Mutations in a minibinder against a bacterial DNA polymerase beta domain

The target is a DNA polymerase beta domain protein region from bacteria.

Target sequence: MTPSIESDPILRAFLERIASVRPLIKRIVLFGSRARGTHRSDSDYDVLLVVSRKDDALLDVLYDAVMDVLLEHGRLVSLKVFPEREFSRLQSLRSPFMEHVNREGVLIG

Starting binder sequence: SLFALLPGEEGRRAIAEFLTRLGFKEDEIEQALRLLDKLRRKVESGEVTSRAEIRFAYRAIVDDAQ

Computed backbone of the complex, before any changes:
């Protein structure tokens, strides 16, 4: 993880706000323009989460964090949330999306 | 009222239909709807009281679904 991503206040704020559910999250990956370094200053943060199970209680906490970061920092953390089984399936198929994530994604948690 | 800046249940359904017609995936639409519901609740609770803040958050949420 590059120093600029590691110290990014938006990502740090998001990670802090999801700490209560961290045990249910297998991977947290930044992708898209901010991972590539081609973003504009107002670009969203594209974040992929691999979770044990995709249930309403988990999503409620995740989207509380997204809303709080948006209101406090003025940037949207846009989520792609995958159950571990579905993520493994997509990786094995080498889908265009997963190739993109594997090539340019940055593990941040 | 500040609630006039946010879609009600009828407006949420219209947003879902509009994004569906544009070809957005179900998860992208669900994300937008969950966030709009949370924004509405924060306005209801008094945590958010600014028209400009509501408008900014709404646009950020809806534009991302593109």
């Amino acid at each position: 993880m590059t120093p600029s991503i590691e110290s990014d206040p938006i990502l740090r704020a998001f990670l802090e706000r999801i700490a209560s559910v961290r045990p249910l999250i297998k991977r947290i990956v930044l992708f898209g323009s901010r991972a590539r370094g081609t973003h504009r200053s107002d670009s969203d943060y594209d974040v992929l989460l691999v979770v044990s199970r995709k249930d309403d209680a988990l999503l409620d906490v995740l989207y509380d964090a997204v809303m709080d970061v948006l209101l406090e920092h003025g940037r949207l953390v846009s989520l792609k949330v995958f159950p571990e089984r579905e993520f493994s399936r997509l990786q094995s198929l080498r889908s265009p999306f997963m190739e993109h994530v594997n090539r340019e994604g940055v593990l941040i948690g | 009222s500040l609630f006039a800046l946010l879609p009600g249940e009828e407006g949420r359904r219209a947003i879902a239909e509009f994004l569906t017609r544009l070809g957005f995936k179900e998860d992208e639409i669900e994300q937008a709807l969950r966030l709009l519901d949370k924004l509405r609740r924060k306005v209801e609770s008094g945590e958010v009281t600014s028209r400009a803040e509501i408008r900014f958050a709404y646009r950020a949420i809806v534009d991302d679904a593109q």

All structures described here, and every gain, loss or lack of change, are computed rather than measured.

The first design makes E17D, T20V and D27Q in the binder's first helix. E17 and T20 have no steady target contact, while D27 forms a salt bridge with target K80. The design is predicted to bind better and becomes the reference. Q27 hydrogen-bonds to the target's V81 backbone, D17 meets target P96, and binder F24 settles against target K80, F82 and F97. This broader interface may outweigh the lost salt bridge.

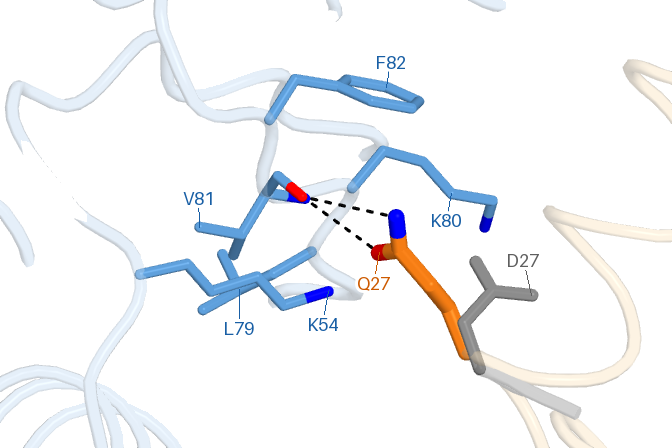
D27Q near target K80, V81 and F82, with the old side chain gray, the new one orange and target residues blue. In every panel, a dashed line is a polar contact in that particular model; a bond that most other predictions lack is treated as absent in the text.

Next come Q27Y, R34K and I61R. Q27 holds the target's V81 backbone, R34 pairs with target D56 and lies against L59 and Y63, and I61, in the second helix, touches target L70. These mutations are expected to hurt greatly and are dropped. No reliable pose emerges, though a charge beside L70 is one plausible cost.

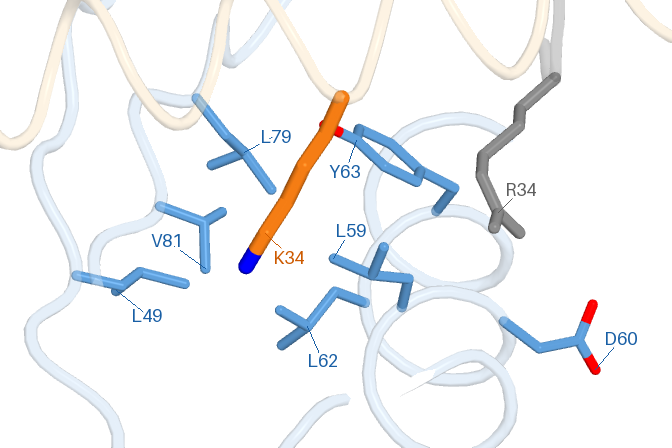
R34K overlaid on the reference pose, near target L59, D60 and Y63.

R13Q replaces a hydrogen-bond partner of the target's R94 backbone, and V48I alters a loop residue grazing target L71. Predicted binding is essentially unchanged, so the reference stays. Q13 has no steady contact while I48 packs against L71, perhaps an even trade.

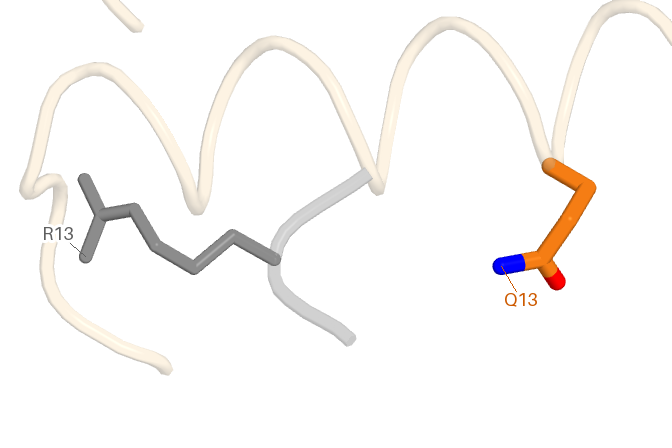
R13Q, with the old binder overlaid on the new pose and no target residue close enough to draw.

E30Q and L39I change residues that brush target L59 and rest on target M67, respectively. The result is expected to be a much weaker binder and is set aside. Its placement is uncertain, but isoleucine's branching near the backbone may suit this helical site poorly.

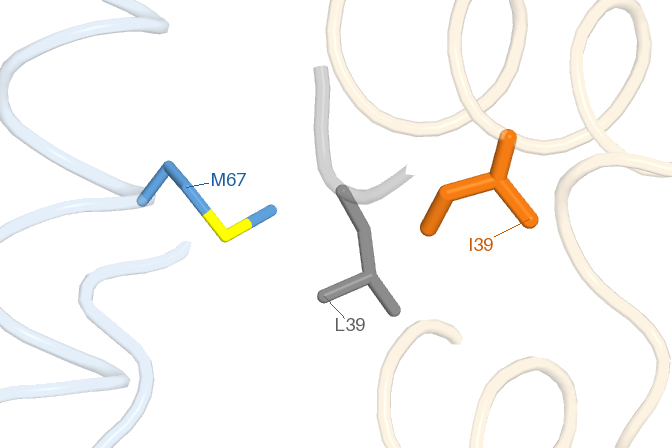
L39I overlaid on the reference pose, beside target M67.

Q31M and D64L replace two polar binder residues. Q31 hydrogen-bonds to target Y63, S78 and the L79 backbone; D64 touches target L76, bonds to S78 and sits near the like-charged D44. The pair is predicted to boost binding and is carried forward. M31 packs against target Y63, V66, S78 and L79, and L64 against L76. Nonpolar packing and relief of repulsion probably repay the lost hydrogen bonds.

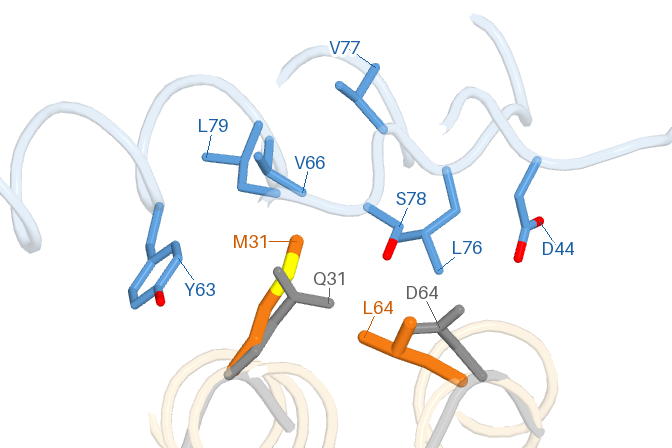
Q31M and D64L among target D44, Y63, V66, L76, S78 and L79.

R21S and Q27H follow. R21 lies on target F97, while Q27 touches target K80 and F82 and bonds to the V81 backbone. This design is predicted to bind far worse and is discarded. S21 loses contact, H27 keeps the packing without the hydrogen bond, and binder R12 and R13 lose contacts with the target. Either mutation could be responsible.

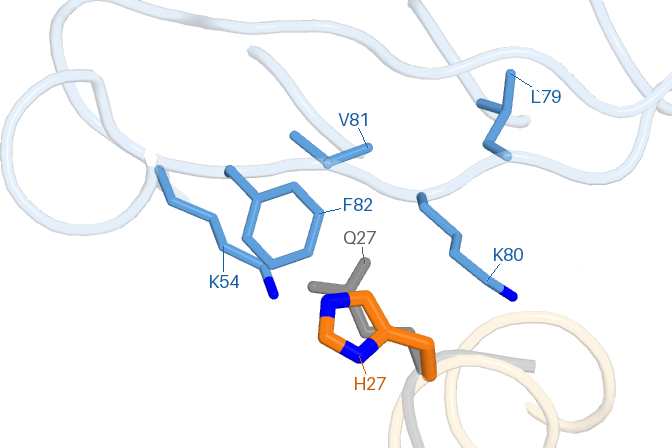
Q27H near target K80, V81 and F82.

Q27K changes the same V81 partner, alongside F56L at a second-helix residue touching target G74. Together they are expected to hurt severely, and neither is kept. The pose is unreliable, although a lysine next to target K80 could be repelled.

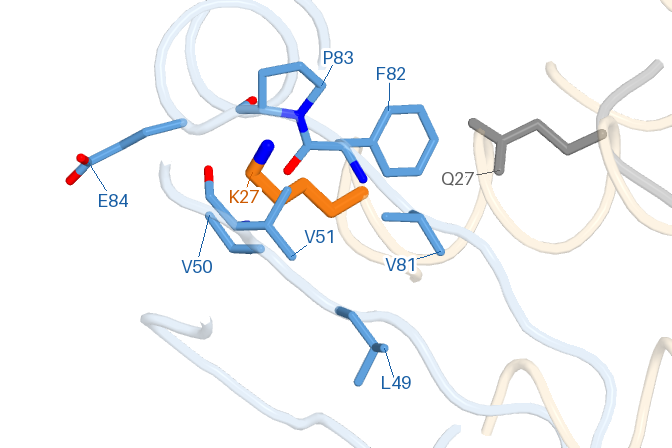
Q27K overlaid on the reference pose, near target V81, F82 and P83.

G23E adds a side chain where the binder has no steady contact, and E53K reverses a charge lying against target L71. The design is expected to be a stronger binder and becomes the reference. E23 reaches target F82, K53 only skims L71, and binder L39 and F56 regain target M67 and L70. Replacing glycine may also steady the helix, but the two mutations' contributions cannot be separated.

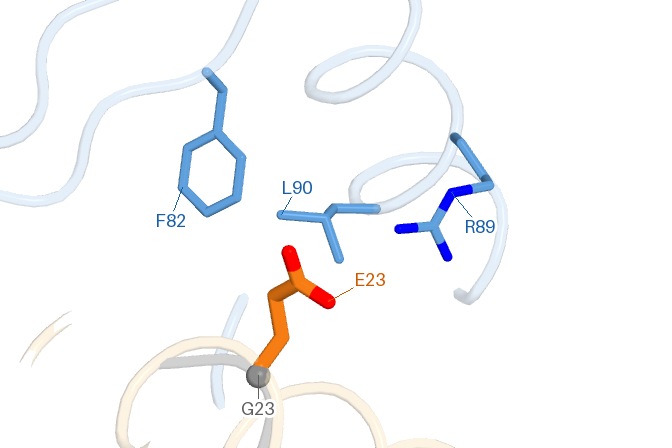
G23E near target F82, R89 and L90.

R21Q and R34E remove two arginines, the first on target F97 and the second contacting target D56, L59 and Y63. They are expected neither to help nor to hurt, and are not adopted. Q21 still touches F97 and E34 retains only Y63, suggesting that the D56 salt bridge is dispensable here.

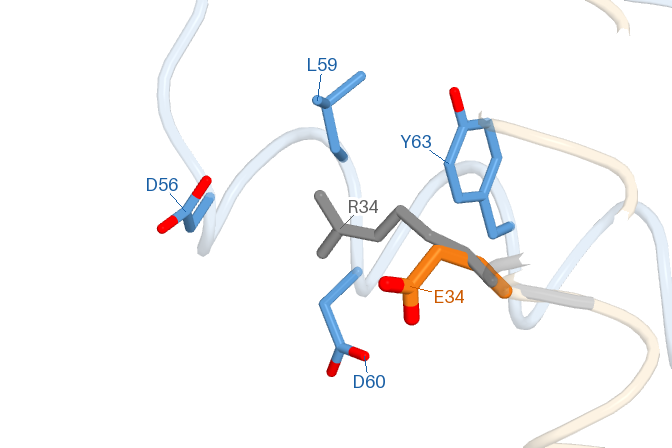
R34E near target D56, L59, D60 and Y63.

D17L, E23W and A57W introduce larger nonpolar groups. D17 touches target P96 and bonds to the F97 backbone, E23 meets target F82, and A57 meets target L70. The combination is predicted to diminish binding sharply and is rejected. Both tryptophans make contact, but L17 shifts to target L93 and S95, and binder R13 loses target P96 and E99. Displacement along this target segment may cost more than the bulk gains.

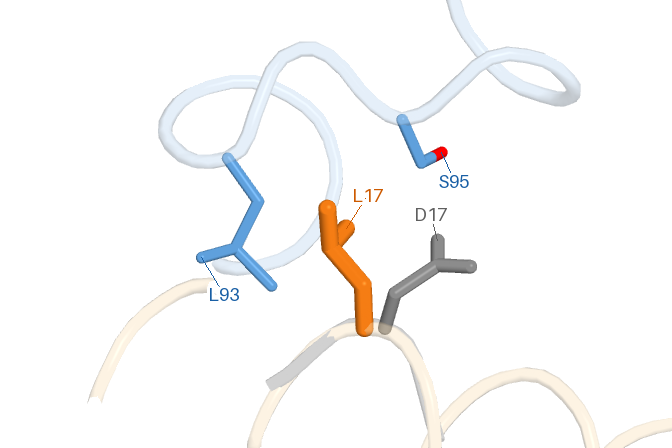
D17L near target L93 and S95, with the old binder overlaid on the new pose.

Another design combines R13T, E23Q and F24P. R13 contacts target P96 and E99, E23 touches target F82, and F24 nestles among target F31, K80, F82, F97 and M98. It is predicted to bind worse, so the reference stands. Q23 keeps F82, but T13 loses the E99 salt bridge and P24 retains only K80 and F97. Proline probably underfills the aromatic pocket and strains the helix.

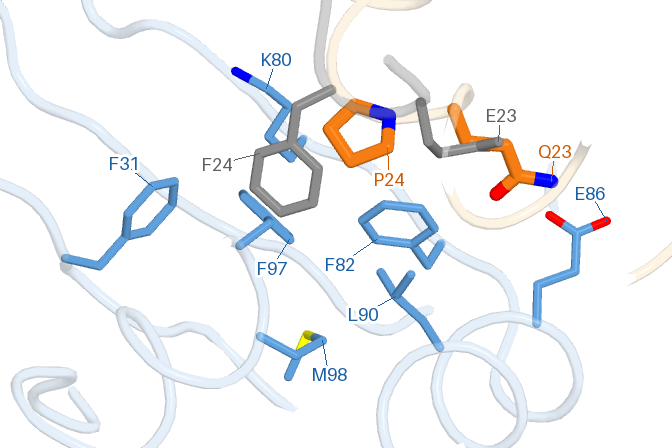
F24P and E23Q near target F31, K80, F82, F97 and M98.

E23R, A60G and L64V alter residues resting on target F82, L70 and L76, respectively. No clear change in binding is predicted, and the reference remains. R23 keeps F82 and adds target L90 and a salt bridge to E86, while V64 keeps L76. These gains may be offset as G60 leaves L70 and binder Q27 loses its backbone hydrogen bond.

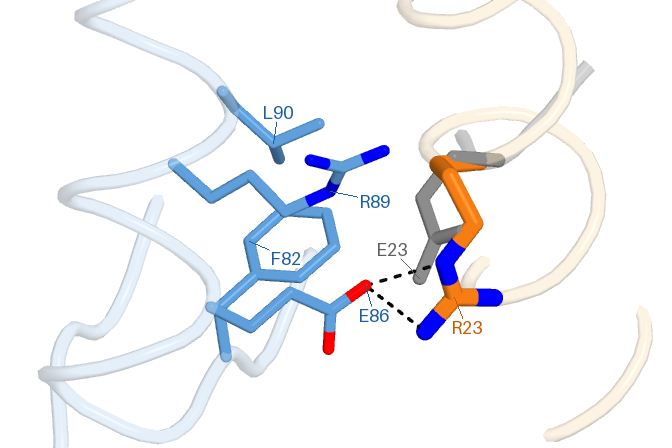
E23R near target F82, E86, R89 and L90.

L35Y and L39R replace leucines facing a target helix: L35 covers Y63, V66 and M67, and L39 touches M67. A far weaker binder is expected, and both are dropped. No dependable pose is found; bulky polar groups may fit this nonpolar patch badly.

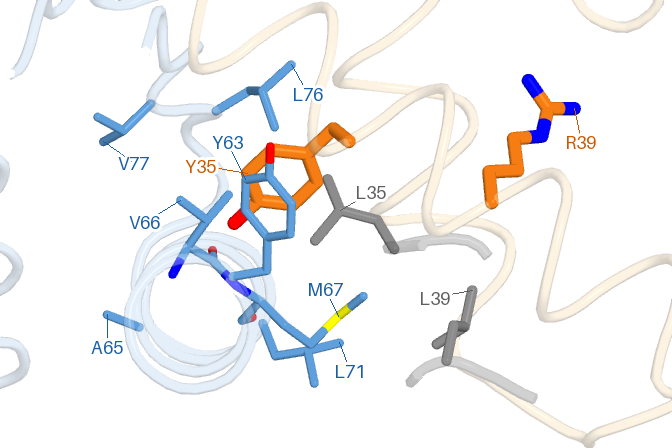
L35Y and L39R overlaid on the reference pose, near target Y63, V66 and M67.

E28R reverses the charge paired with target K80, while F56L shrinks a residue on target L70 and G74. The design is predicted to bind about as well and is not retained. R28 scarcely reaches K80, and L56 keeps only G74. Both lost contacts appear expendable, making Q27K the likelier cause of the earlier decline with F56L.

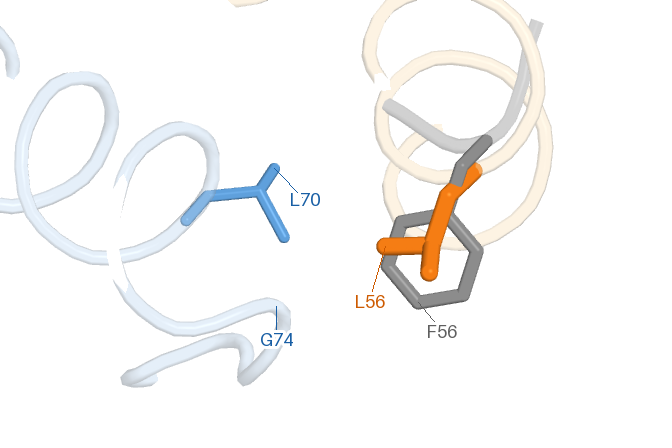
F56L beside target L70 and G74.

E23D shortens the residue on target F82, and L35Q and L39A replace the leucines around target M67. They are expected to hurt heavily and are abandoned. The binder cannot be placed with confidence, possibly because it loses nonpolar cover for that patch.

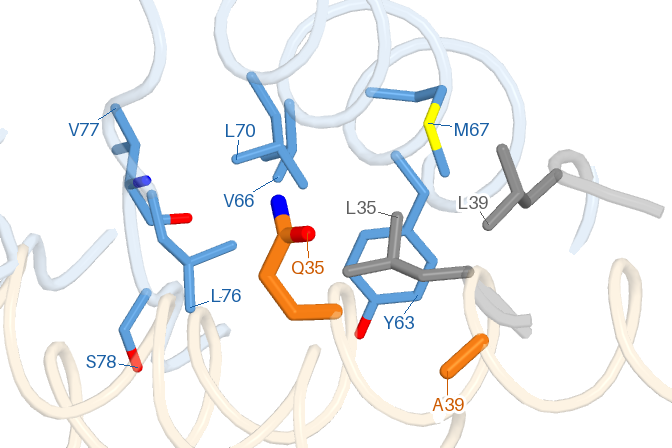
L35Q and L39A overlaid on the reference pose, near target Y63, V66 and M67.

M31L, L39I and I61S change the residues on the target's Y63, V66, S78 and L79 patch, on M67 and on L70, respectively. Binding is predicted to diminish greatly, leaving the reference in place. Without a trustworthy pose the cause is unclear, although L39I has accompanied a large decline before.

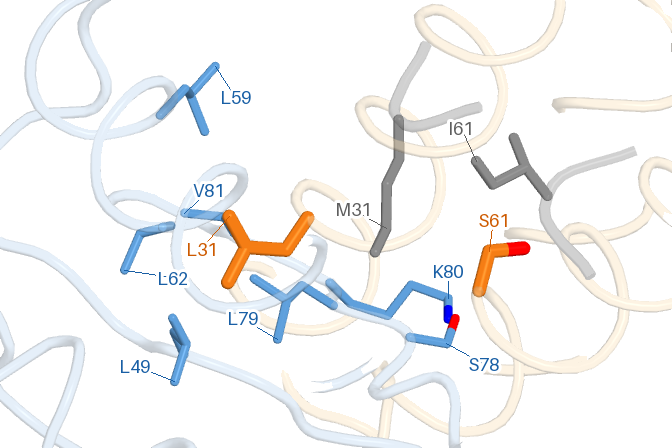
M31L and I61S overlaid on the reference pose, with target L59, S78, L79 and K80.

R34E returns with I61L, altering the partners of target D56 and L70. This pair is predicted to bind much worse and is discarded. No pose is convincing. Because R34E was tolerated alongside R21Q, suspicion falls on I61L or the combination, suggesting that shape matters at binder position 61.

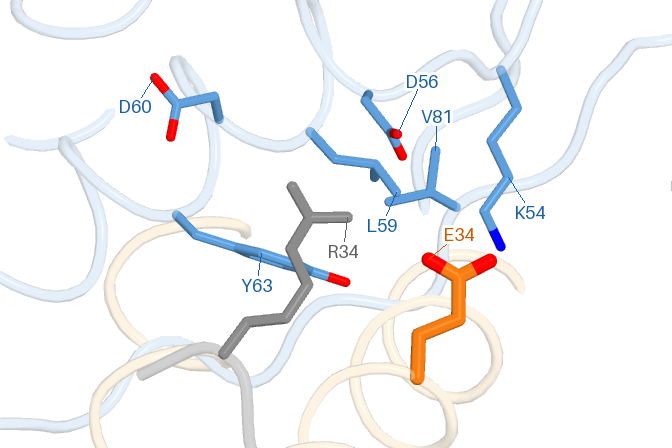
R34E overlaid on the reference pose, near target D56, L59 and Y63.

L35M and L39R again replace the leucines over target Y63, V66 and M67. The design is expected to be a much weaker binder and is not kept. Its pose is uncertain; since methionine stays nonpolar, the arginine is the more natural suspect, though neither is tested alone.

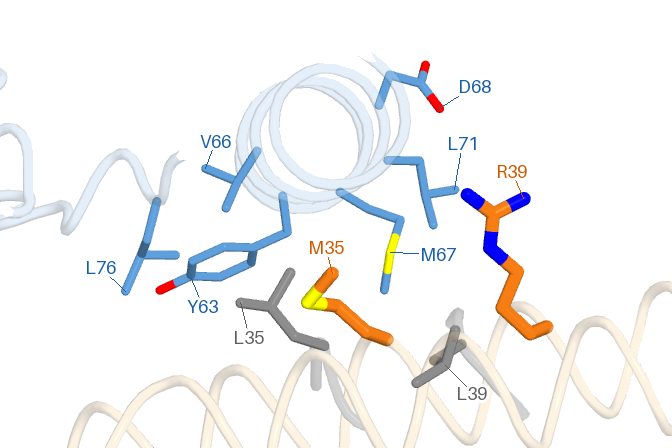
L35M and L39R near target Y63, V66, M67 and D68.

The best design overall carries E17D, T20V, G23E, D27Q, Q31M, E53K and D64L. It has a confidently modelled interface and is predicted to bind far better than the starting binder.

Final binder sequence: SLFALLPGEEGRRAIADFLVRLEFKEQEIEMALRLLDKLRRKVESGEVTSRAKIRFAYRAIVDLAQ

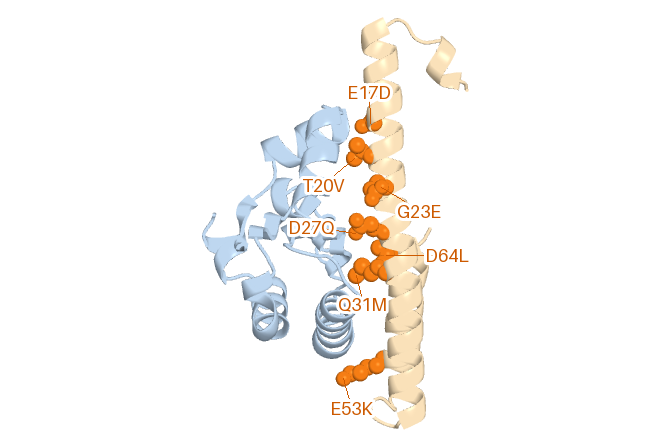
The final complex, with the target pale blue, the binder pale orange and side chains differing from the start as orange spheres.

The predictions favor nonpolar side chains of particular shapes: binder M31, L35 and L39 over target Y63, V66 and M67, I61 on target L70, L64 on target L76, and F24 in the pocket around target F82 and F97. They also favor glutamine at binder position 27 and aspartate at 17, each able to hydrogen-bond to the target backbone. Binder positions 23 and 56 appear more forgiving, as do the salt bridges from 28 and 34. The changes to avoid are proline at 24, aromatic or positive residues at 27, and even conservative replacements at 35, 39 and 61, although each of these is inferred from designs carrying several mutations.